# Shaping a nanobody against a DUF4258 protein

Our target is a small DUF4258 domain-containing protein from Candidatus Methanofastidiosa. The site lies mostly in its N-terminal portion, where helices and loops expose a mixture of hydrophobic and charged side chains. The binder is a nanobody, a single antibody domain, and we number each chain sequentially rather than by an antibody scheme.

Here is the target: MMKEALSYKGNRIRLTEERWVHITSSHPEMVFLVDEVLNTIEHPDKVVNGDFGESISIKKIKGQEGKYMIVPYKDEVDGFIITAYITKKLREREILWEARK

And here is the starting nanobody: QVQLQESGGGLVQTGGSLRLSCKASGRTSDILVVAWSRQAPGKQREFVASIYSRDGKTYYSGSVKGRFTVSRDNAKETVYLQMNDLKPEDSAVYYCAALLVRRSGGLIDFILYWGRGTQVTVSS

Co-folded model of the target and the binder:
């Protein structure tokens, strides 16, 4: 079994040890942020369409102006987190879902 | 449970060196990665360096790459941070953290433990 979050579609999105090692090898600064990654899937500010059919959850980082948590994932039955990182730059993309205030 | 104790902080002049130690005790066999972070007053905590238990691979933030080296002594259950060519902007409280992976009841959990921190002050 692996740690997981519910997407906006209600699919269970898994994070495995192997994927976390991959994420933190590519983005070492993420090593402390596993709960924040899962929270971005479960409670994003918005979800946008990726270039290859993946979903991308986006959440503004509390207390850090202009920084966003970015979590690409496959939103399907037995879905999974592809990667995760922090950026100051967002591309314009098709919005699949957006949180209301 | 896992406890982490940092040591080796102190006052050093610009260009100097320090070696920090992070001694782990308790159930250390589940540690996936040990990482160093730092926090200066009024600033966000930032990643410094990490070392993976499985393969010993190391990673560094851009601000310390080439000056800092993280290493591990498994016999002593200790991870080190060798800090060379120190600059005033390196002044901070340095924290050791260990991320554990634990399996219980068919579930995998990630558990993060923090040390209490050690102060490093680099004078001009």
């Amino acid at each position: 079994m692996m740690k997981e979050a519910l997407s906006y579609k209600g699919n269970r999105i898994r994070l495995t040890e192997e994927r976390w090692v991959h994420i933190t090898s590519s983005h070492p600064e993420m090593v402390f942020l596993v709960d924040e990654v899962l929270n971005t899937i479960e409670h994003p500010d918005k979800v946008v369409n990726g270039d290859f059919g993946e979903s991308i959850s986006i959440k503004k980082i509390k207390g850090q102006e202009g920084k966003y948590m970015i979590v690409p994932y496959k939103d399907e039955v037995d879905g999974f987190i592809i990667t995760a990182y922090i950026t100051k730059k967002l591309r314009e993309r098709e919005i699949l879902w957006e949180a209301r205030k | 449970q896992v406890q982490l104790q940092e040591s080796g902080g102190g006052l050093v002049q610009t260009g100097g060196s320090l070696r920090l130690s992070c001694k782990a005790s308790g159930r250390t066999s589940d540690i996936l990665v040990v990482a160093w972070s730092r926090q200066a007053p009024g600033k966000q905590r930032e990643f410094v360096a990490s070392i993976y238990s499985r393969d010993g691979k190391t990673y560094y933030s851009g601000s310390v790459k080439g000056r800092f080296t993280v290493s591990r002594d498994n016999a002593k259950e200790t991870v080190y941070l060798q800090m060379n060519d120190l600059k005033p902007e390196d002044s901070a409280v340095y924290y050791c953290a260990a991320l554990l992976v634990r399996r219980s009841g068919g579930l995998i959990d990630f558990i993060l433990y923090w040390g209490r921190g050690t102060q490093v002050t680099v004078s001009s």

All the structures and effects we discuss come from a prediction model, and real binding may differ. Each mutant changes one nanobody residue and is compared with the best design so far, which we call the working design.

## 1. Asp109→Glu

We begin in CDR3 with Asp109→Glu, which is predicted to strengthen binding. The aspartate forms a salt bridge with the target's Lys3. The longer glutamate gives up that bridge and lies against both Met1 and Lys3. Meanwhile, the nanobody's Leu107 gains contact with Lys3 as its Phe110 loses it. Extra reach may matter more here than an exposed ion pair. Glu109 enters the working design.

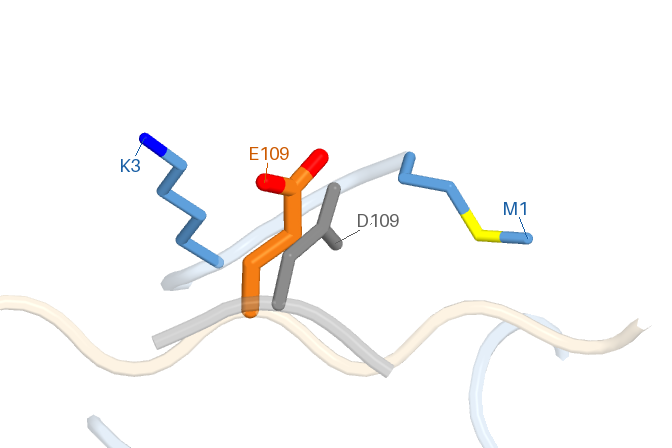
Asp109→Glu beside target Met1 and Lys3, with the old side chain in gray, the new one in orange and target residues in blue. Dashes in these pictures mark polar contacts in a single prediction; the text counts only contacts that most of the models share.

## 2. Leu32→Arg

With Leu32→Arg, in CDR1, predicted affinity falls. Leucine rests against the target's Glu17 and Val21. Arginine makes a salt bridge to Glu17 but leaves Val21, while the nanobody's Arg54 loses its own bridge to Glu17 and its Ala35 slips off target Val31. So we seem to pay hydrophobic contact merely to exchange one ion pair for another. Leucine stays.

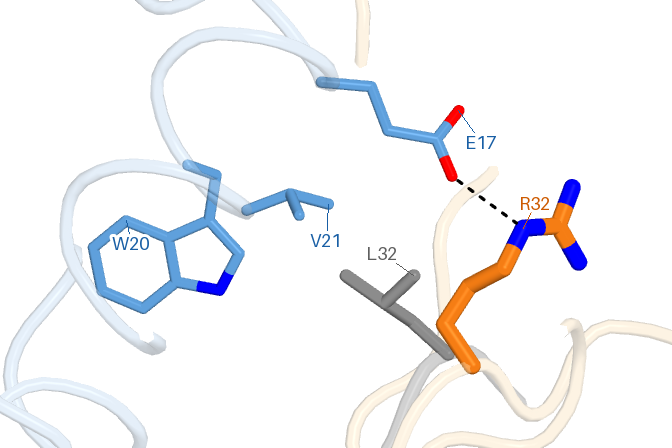
Leu32→Arg with target Glu17, Trp20 and Val21.

## 3. Ile108→Phe

The Ile108→Phe mutant is expected to be a stronger binder. This CDR3 isoleucine only grazes the target's Lys3 and Glu17, whereas phenylalanine settles against Thr16 and Glu17. Other nanobody residues gain too: Leu99 reaches target Val34, and Leu107 reaches Glu4 and Arg14. A longer side chain probably helps seat the whole loop. We carry Phe108 forward.

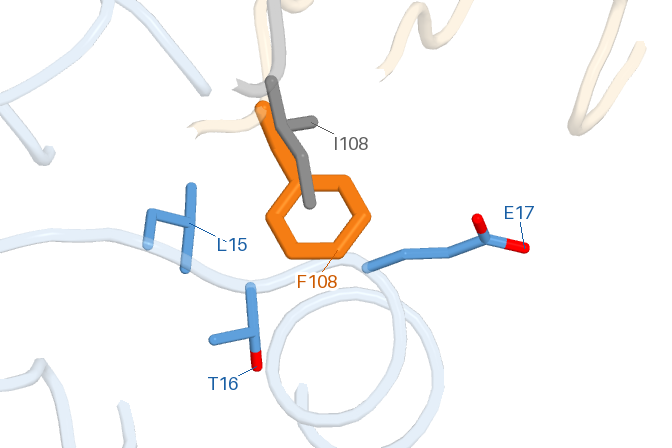
Ile108→Phe with target Leu15, Thr16 and Glu17.

## 4. Glu109→Gln

Glu109→Gln removes a charge and leaves predicted affinity about the same. In the working design, glutamate now leans on the target's Lys3. Glutamine touches both Lys3 and Met1, while the nanobody's Leu107 loses target Glu4. Since the neutral amide does as well as the acid, length looks more important than charge at this position. We keep glutamate.

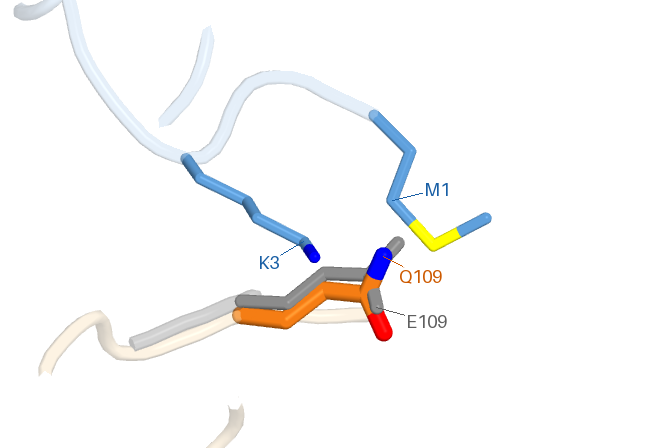
Glu109→Gln with target Met1 and Lys3.

## 5. Ala35→Gly

The calculation favors Ala35→Gly, at the end of CDR1. Alanine's methyl group meets the target's Val31 and Phe32, while glycine only brushes Phe32. The nanobody also loses the contacts of Ser37 with target Phe32 and of Ile111 with target Met1. These losses do not explain the gain. Perhaps removing the methyl eases a tight fit, but that is a guess. Gly35 joins the working design.

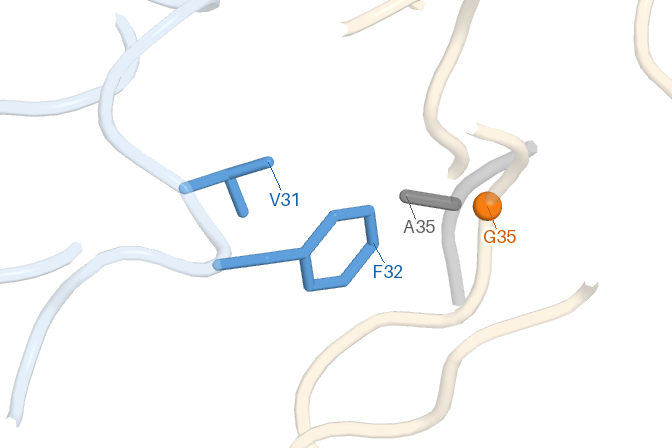
Ala35→Gly with target Val31 and Phe32.

## 6. Tyr52→Phe

In CDR2, Tyr52→Phe makes little difference to predicted affinity. Tyrosine lies against the target's Val21 and hydrogen-bonds to Thr24. Phenylalanine keeps the Val21 contact but has no hydroxyl for the bond. That bond apparently adds little, as can happen when water offers both partners an alternative. Tyrosine remains.

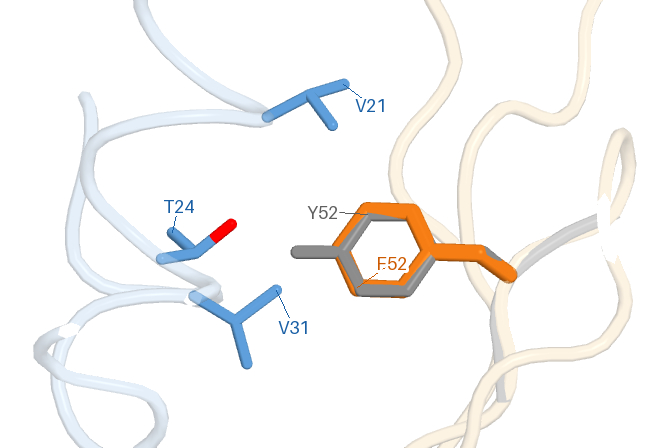
Tyr52→Phe with target Val21, Thr24 and Val31.

## 7. Phe110→Leu

Phe110→Leu is predicted to weaken binding sharply. This CDR3 ring nestles among the target's Leu15, Glu17, Trp20 and Val34. Of those partners, leucine retains only Trp20, although it adds contact with Lys3 and a backbone hydrogen bond to it. Being hydrophobic is evidently not enough: this largely nonpolar patch seems to need the size and flat shape of the ring. We hold on to Phe110.

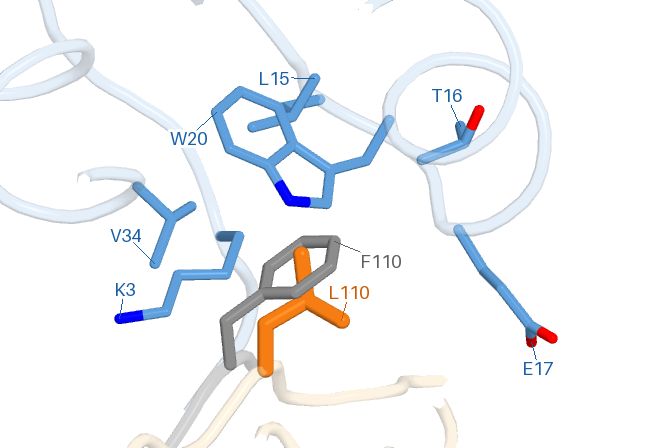
Phe110→Leu with target Lys3, Leu15, Thr16, Glu17, Trp20 and Val34.

## 8. Phe108→Arg

After Phe108→Arg, predicted affinity is essentially unchanged. Like the ring, arginine lies along the target's Thr16 and Glu17. It also forms a salt bridge with Glu17, but the nanobody's Arg54 loses its bridge, so the ion pair simply changes hands. This CDR3 position appears to need reach rather than aromaticity. Phenylalanine stays.

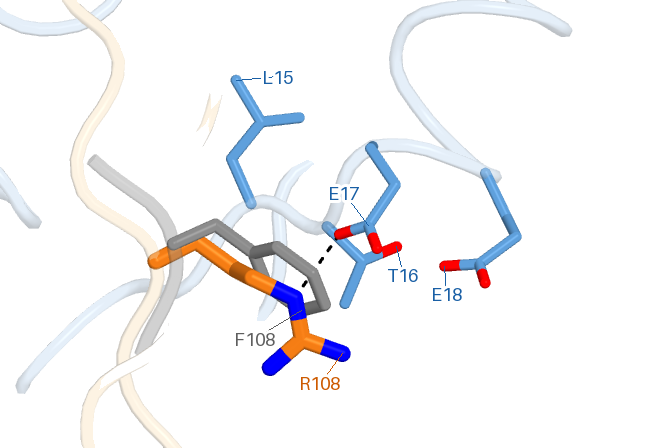
Phe108→Arg with target Leu15, Thr16, Glu17 and Glu18.

## 9. Leu32→Pro

Leu32→Pro gives what is expected to be a much weaker binder. Where leucine touches the target's Glu17 and Val21, proline makes no lasting contact. The nanobody's Arg54 also loses its bridge to Glu17, and its Phe108 leaves target Thr16. Proline is short and restricts the backbone, so it may both vacate the surface and distort CDR1. We retain leucine.

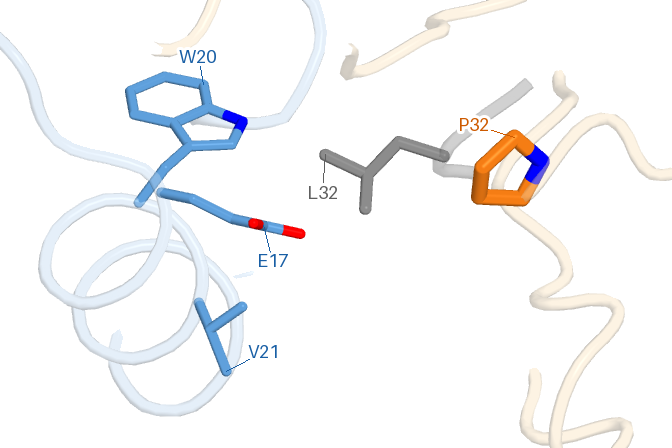
Leu32→Pro with target Glu17, Trp20 and Val21.

## 10. Gly106→Tyr

The calculation is largely indifferent to Gly106→Tyr. Neither residue at this CDR3 position has a persistent contact with the target. The ring presumably points into solvent, and added bulk does little unless it meets a surface. The working design keeps glycine.

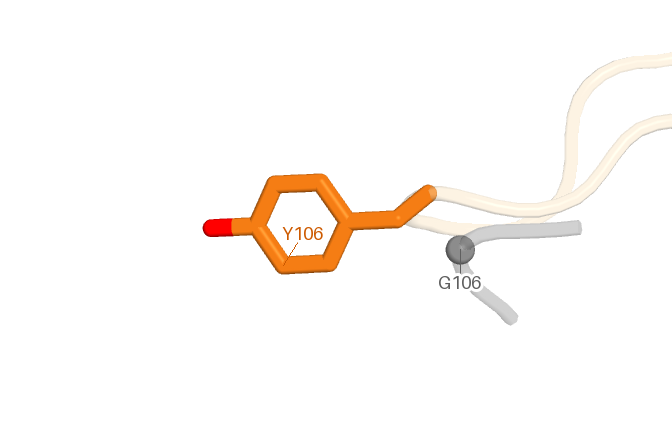
Gly106→Tyr, with no target residue close enough to draw.

## 11. Ser104→Thr

Predicted affinity holds roughly steady with Ser104→Thr, also in CDR3. Serine hydrogen-bonds to the target's Lys3, which threonine only skims. Elsewhere, the nanobody's Glu109 and Ile111 pick up contact with target Met1. These shifts may cancel, or each may be worth little. Serine stays.

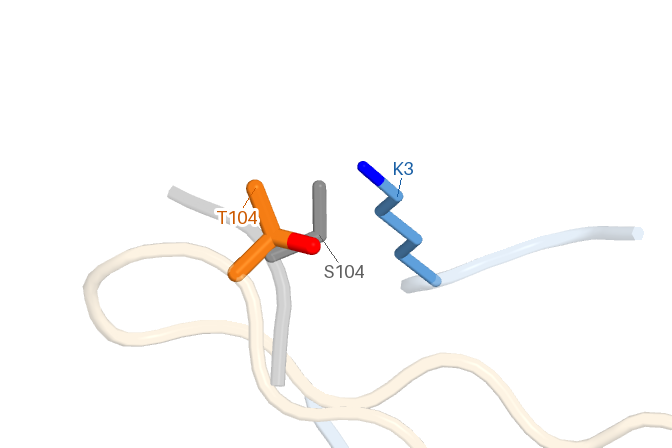
Ser104→Thr with target Lys3.

## 12. Gly106→Asn

Gly106→Asn is neither favored nor disfavored by the calculation. Glycine has no regular partner on the target, and asparagine makes only a glancing approach to Arg14. Together with the tyrosine result, this suggests a tolerant spot in CDR3 at the margin of the interface. We leave it as glycine.

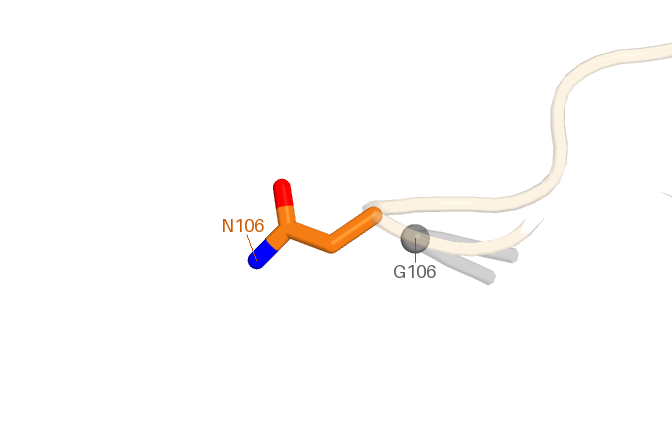
Gly106→Asn, with no target residue near enough to be shown.

## 13. Ser50→Leu

For Ser50→Leu, in CDR2, predicted affinity is lower. Serine hardly reaches the target's Val31, while leucine presses against both Val31 and Pro28. On contacts alone, we might expect a gain. One possibility is crowding, since the nanobody's Phe47 already covers these same target residues. Serine is retained.

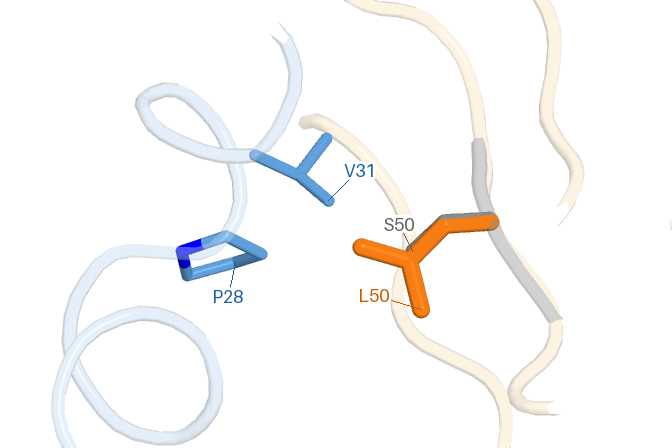
Ser50→Leu with target Pro28 and Val31.

## 14. Leu32→Gln

Leu32→Gln is strongly disfavored by the calculation. Glutamine replaces leucine's contacts with the target's Glu17 and Val21 by a hydrogen bond to Glu17. The nanobody's Arg54 again loses its salt bridge, and a new hydrogen bond from framework Gln44 to the backbone of target Lys62 does not make up the difference.

Notice that arginine, proline and glutamine all give up both the Val21 contact and the Arg54 bridge. Leucine may therefore cover a hydrophobic spot while also helping to position Arg54, and it stays.

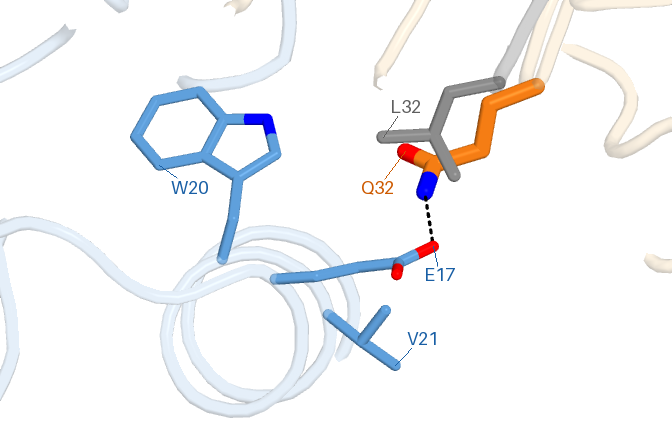
Leu32→Gln with target Glu17, Trp20 and Val21.

## 15. Ser104→Glu

Ser104→Glu is expected to bind about as well as the working design. Serine's hydrogen bond to the target's Lys3 becomes a salt bridge. That sounds attractive, but charged groups must shed water to pair, and a flexible lysine near the chain's end may offer little in return. We stay with serine.

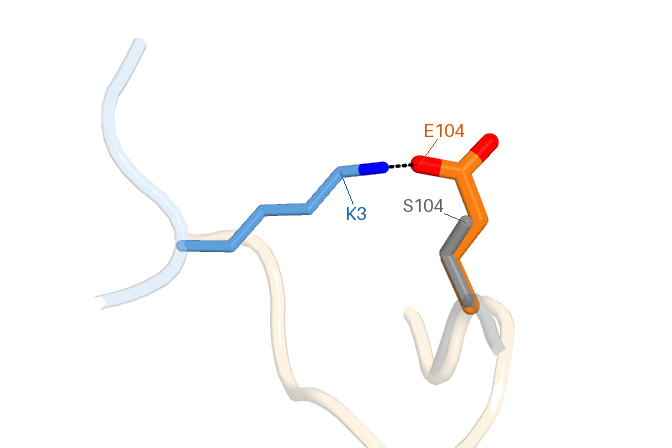
Ser104→Glu with target Lys3.

## 16. Tyr52→Ile

Predicted affinity drops with Tyr52→Ile. The shorter, branched side chain loses both the contact with the target's Val21 and the hydrogen bond to Thr24. Recall that phenylalanine gives up only the bond, at no evident cost. We can infer that the ring's reach to Val21 is the useful part. Tyrosine keeps its place.

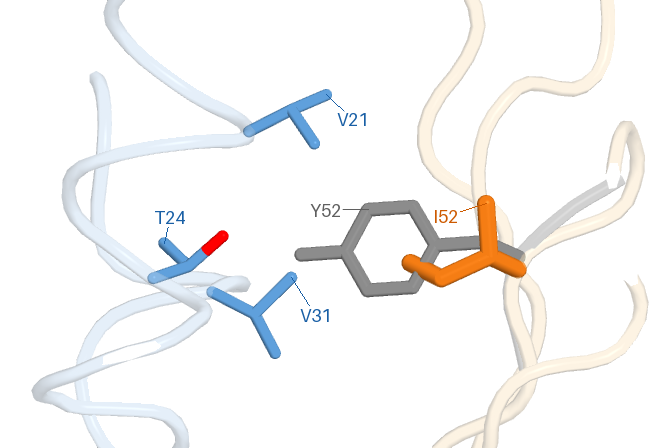
Tyr52→Ile with target Val21, Thr24 and Val31.

## 17. Val101→Phe

The Val101→Phe mutant, in CDR3, is expected to be a weaker binder. Both side chains touch the target's Glu17, but with the larger one present, the nanobody's Phe108 loses its contacts with Thr16 and Glu17. The new ring seems to displace a useful neighbor without finding a new partner. Valine stays.

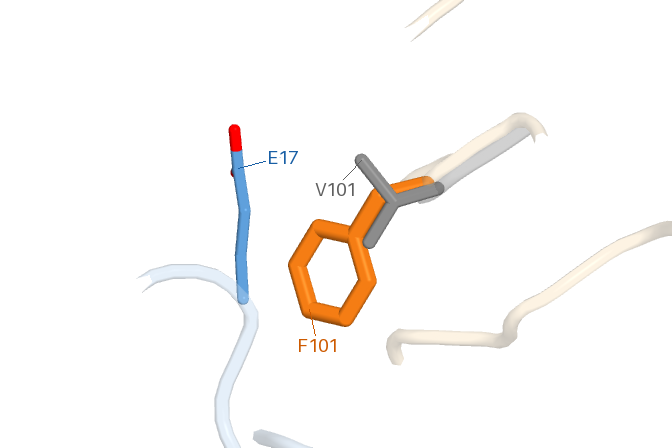
Val101→Phe with target Glu17.

## What this target wants

The best design overall carries Ala35→Gly/Ile108→Phe/Asp109→Glu. Its predicted affinity is much higher than that of the starting nanobody, and its interface is modelled with confidence.

Here is its sequence: QVQLQESGGGLVQTGGSLRLSCKASGRTSDILVVGWSRQAPGKQREFVASIYSRDGKTYYSGSVKGRFTVSRDNAKETVYLQMNDLKPEDSAVYYCAALLVRRSGGLFEFILYWGRGTQVTVSS

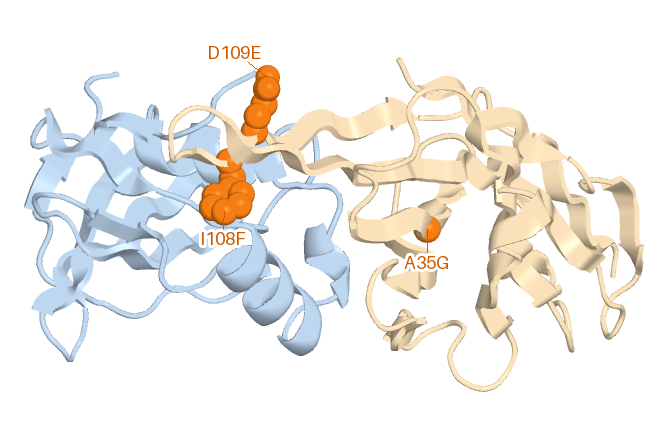
The whole final complex, with the target in pale blue, the nanobody in pale orange and the side chains that differ from the start as orange spheres.

Above all, the predictions favor well-fitted hydrophobic contacts. They call for the ring of the nanobody's Phe110 among target Leu15, Trp20 and Val34, and for Leu32 and an aromatic ring at position 52 against target Val21. In CDR3 they also favor reach: phenylalanine or arginine at 108, along target Thr16 and Glu17, and glutamate or glutamine at 109, beside target Lys3.

The modelled interface also includes the nanobody's Phe47 against target Pro28, Glu29 and Val31, its Ala97, Leu112 and Trp114 around target Phe32, and the salt bridge from Arg54 to target Glu17. No mutant tests those nanobody residues directly.

Elsewhere on the nanobody, the calculation prefers small side chains, with glycine at 35, serine at 50 and valine at 101, while positions 104 and 106 tolerate the changes tried. The predictions argue against removing the rings at 52 and 110, adding bulk at 50 or 101, and trading Leu32 for proline or a polar residue. And none of the new salt bridges to the target's Lys3 or Glu17 raises predicted affinity, so at this site fit appears to count for more than added charge.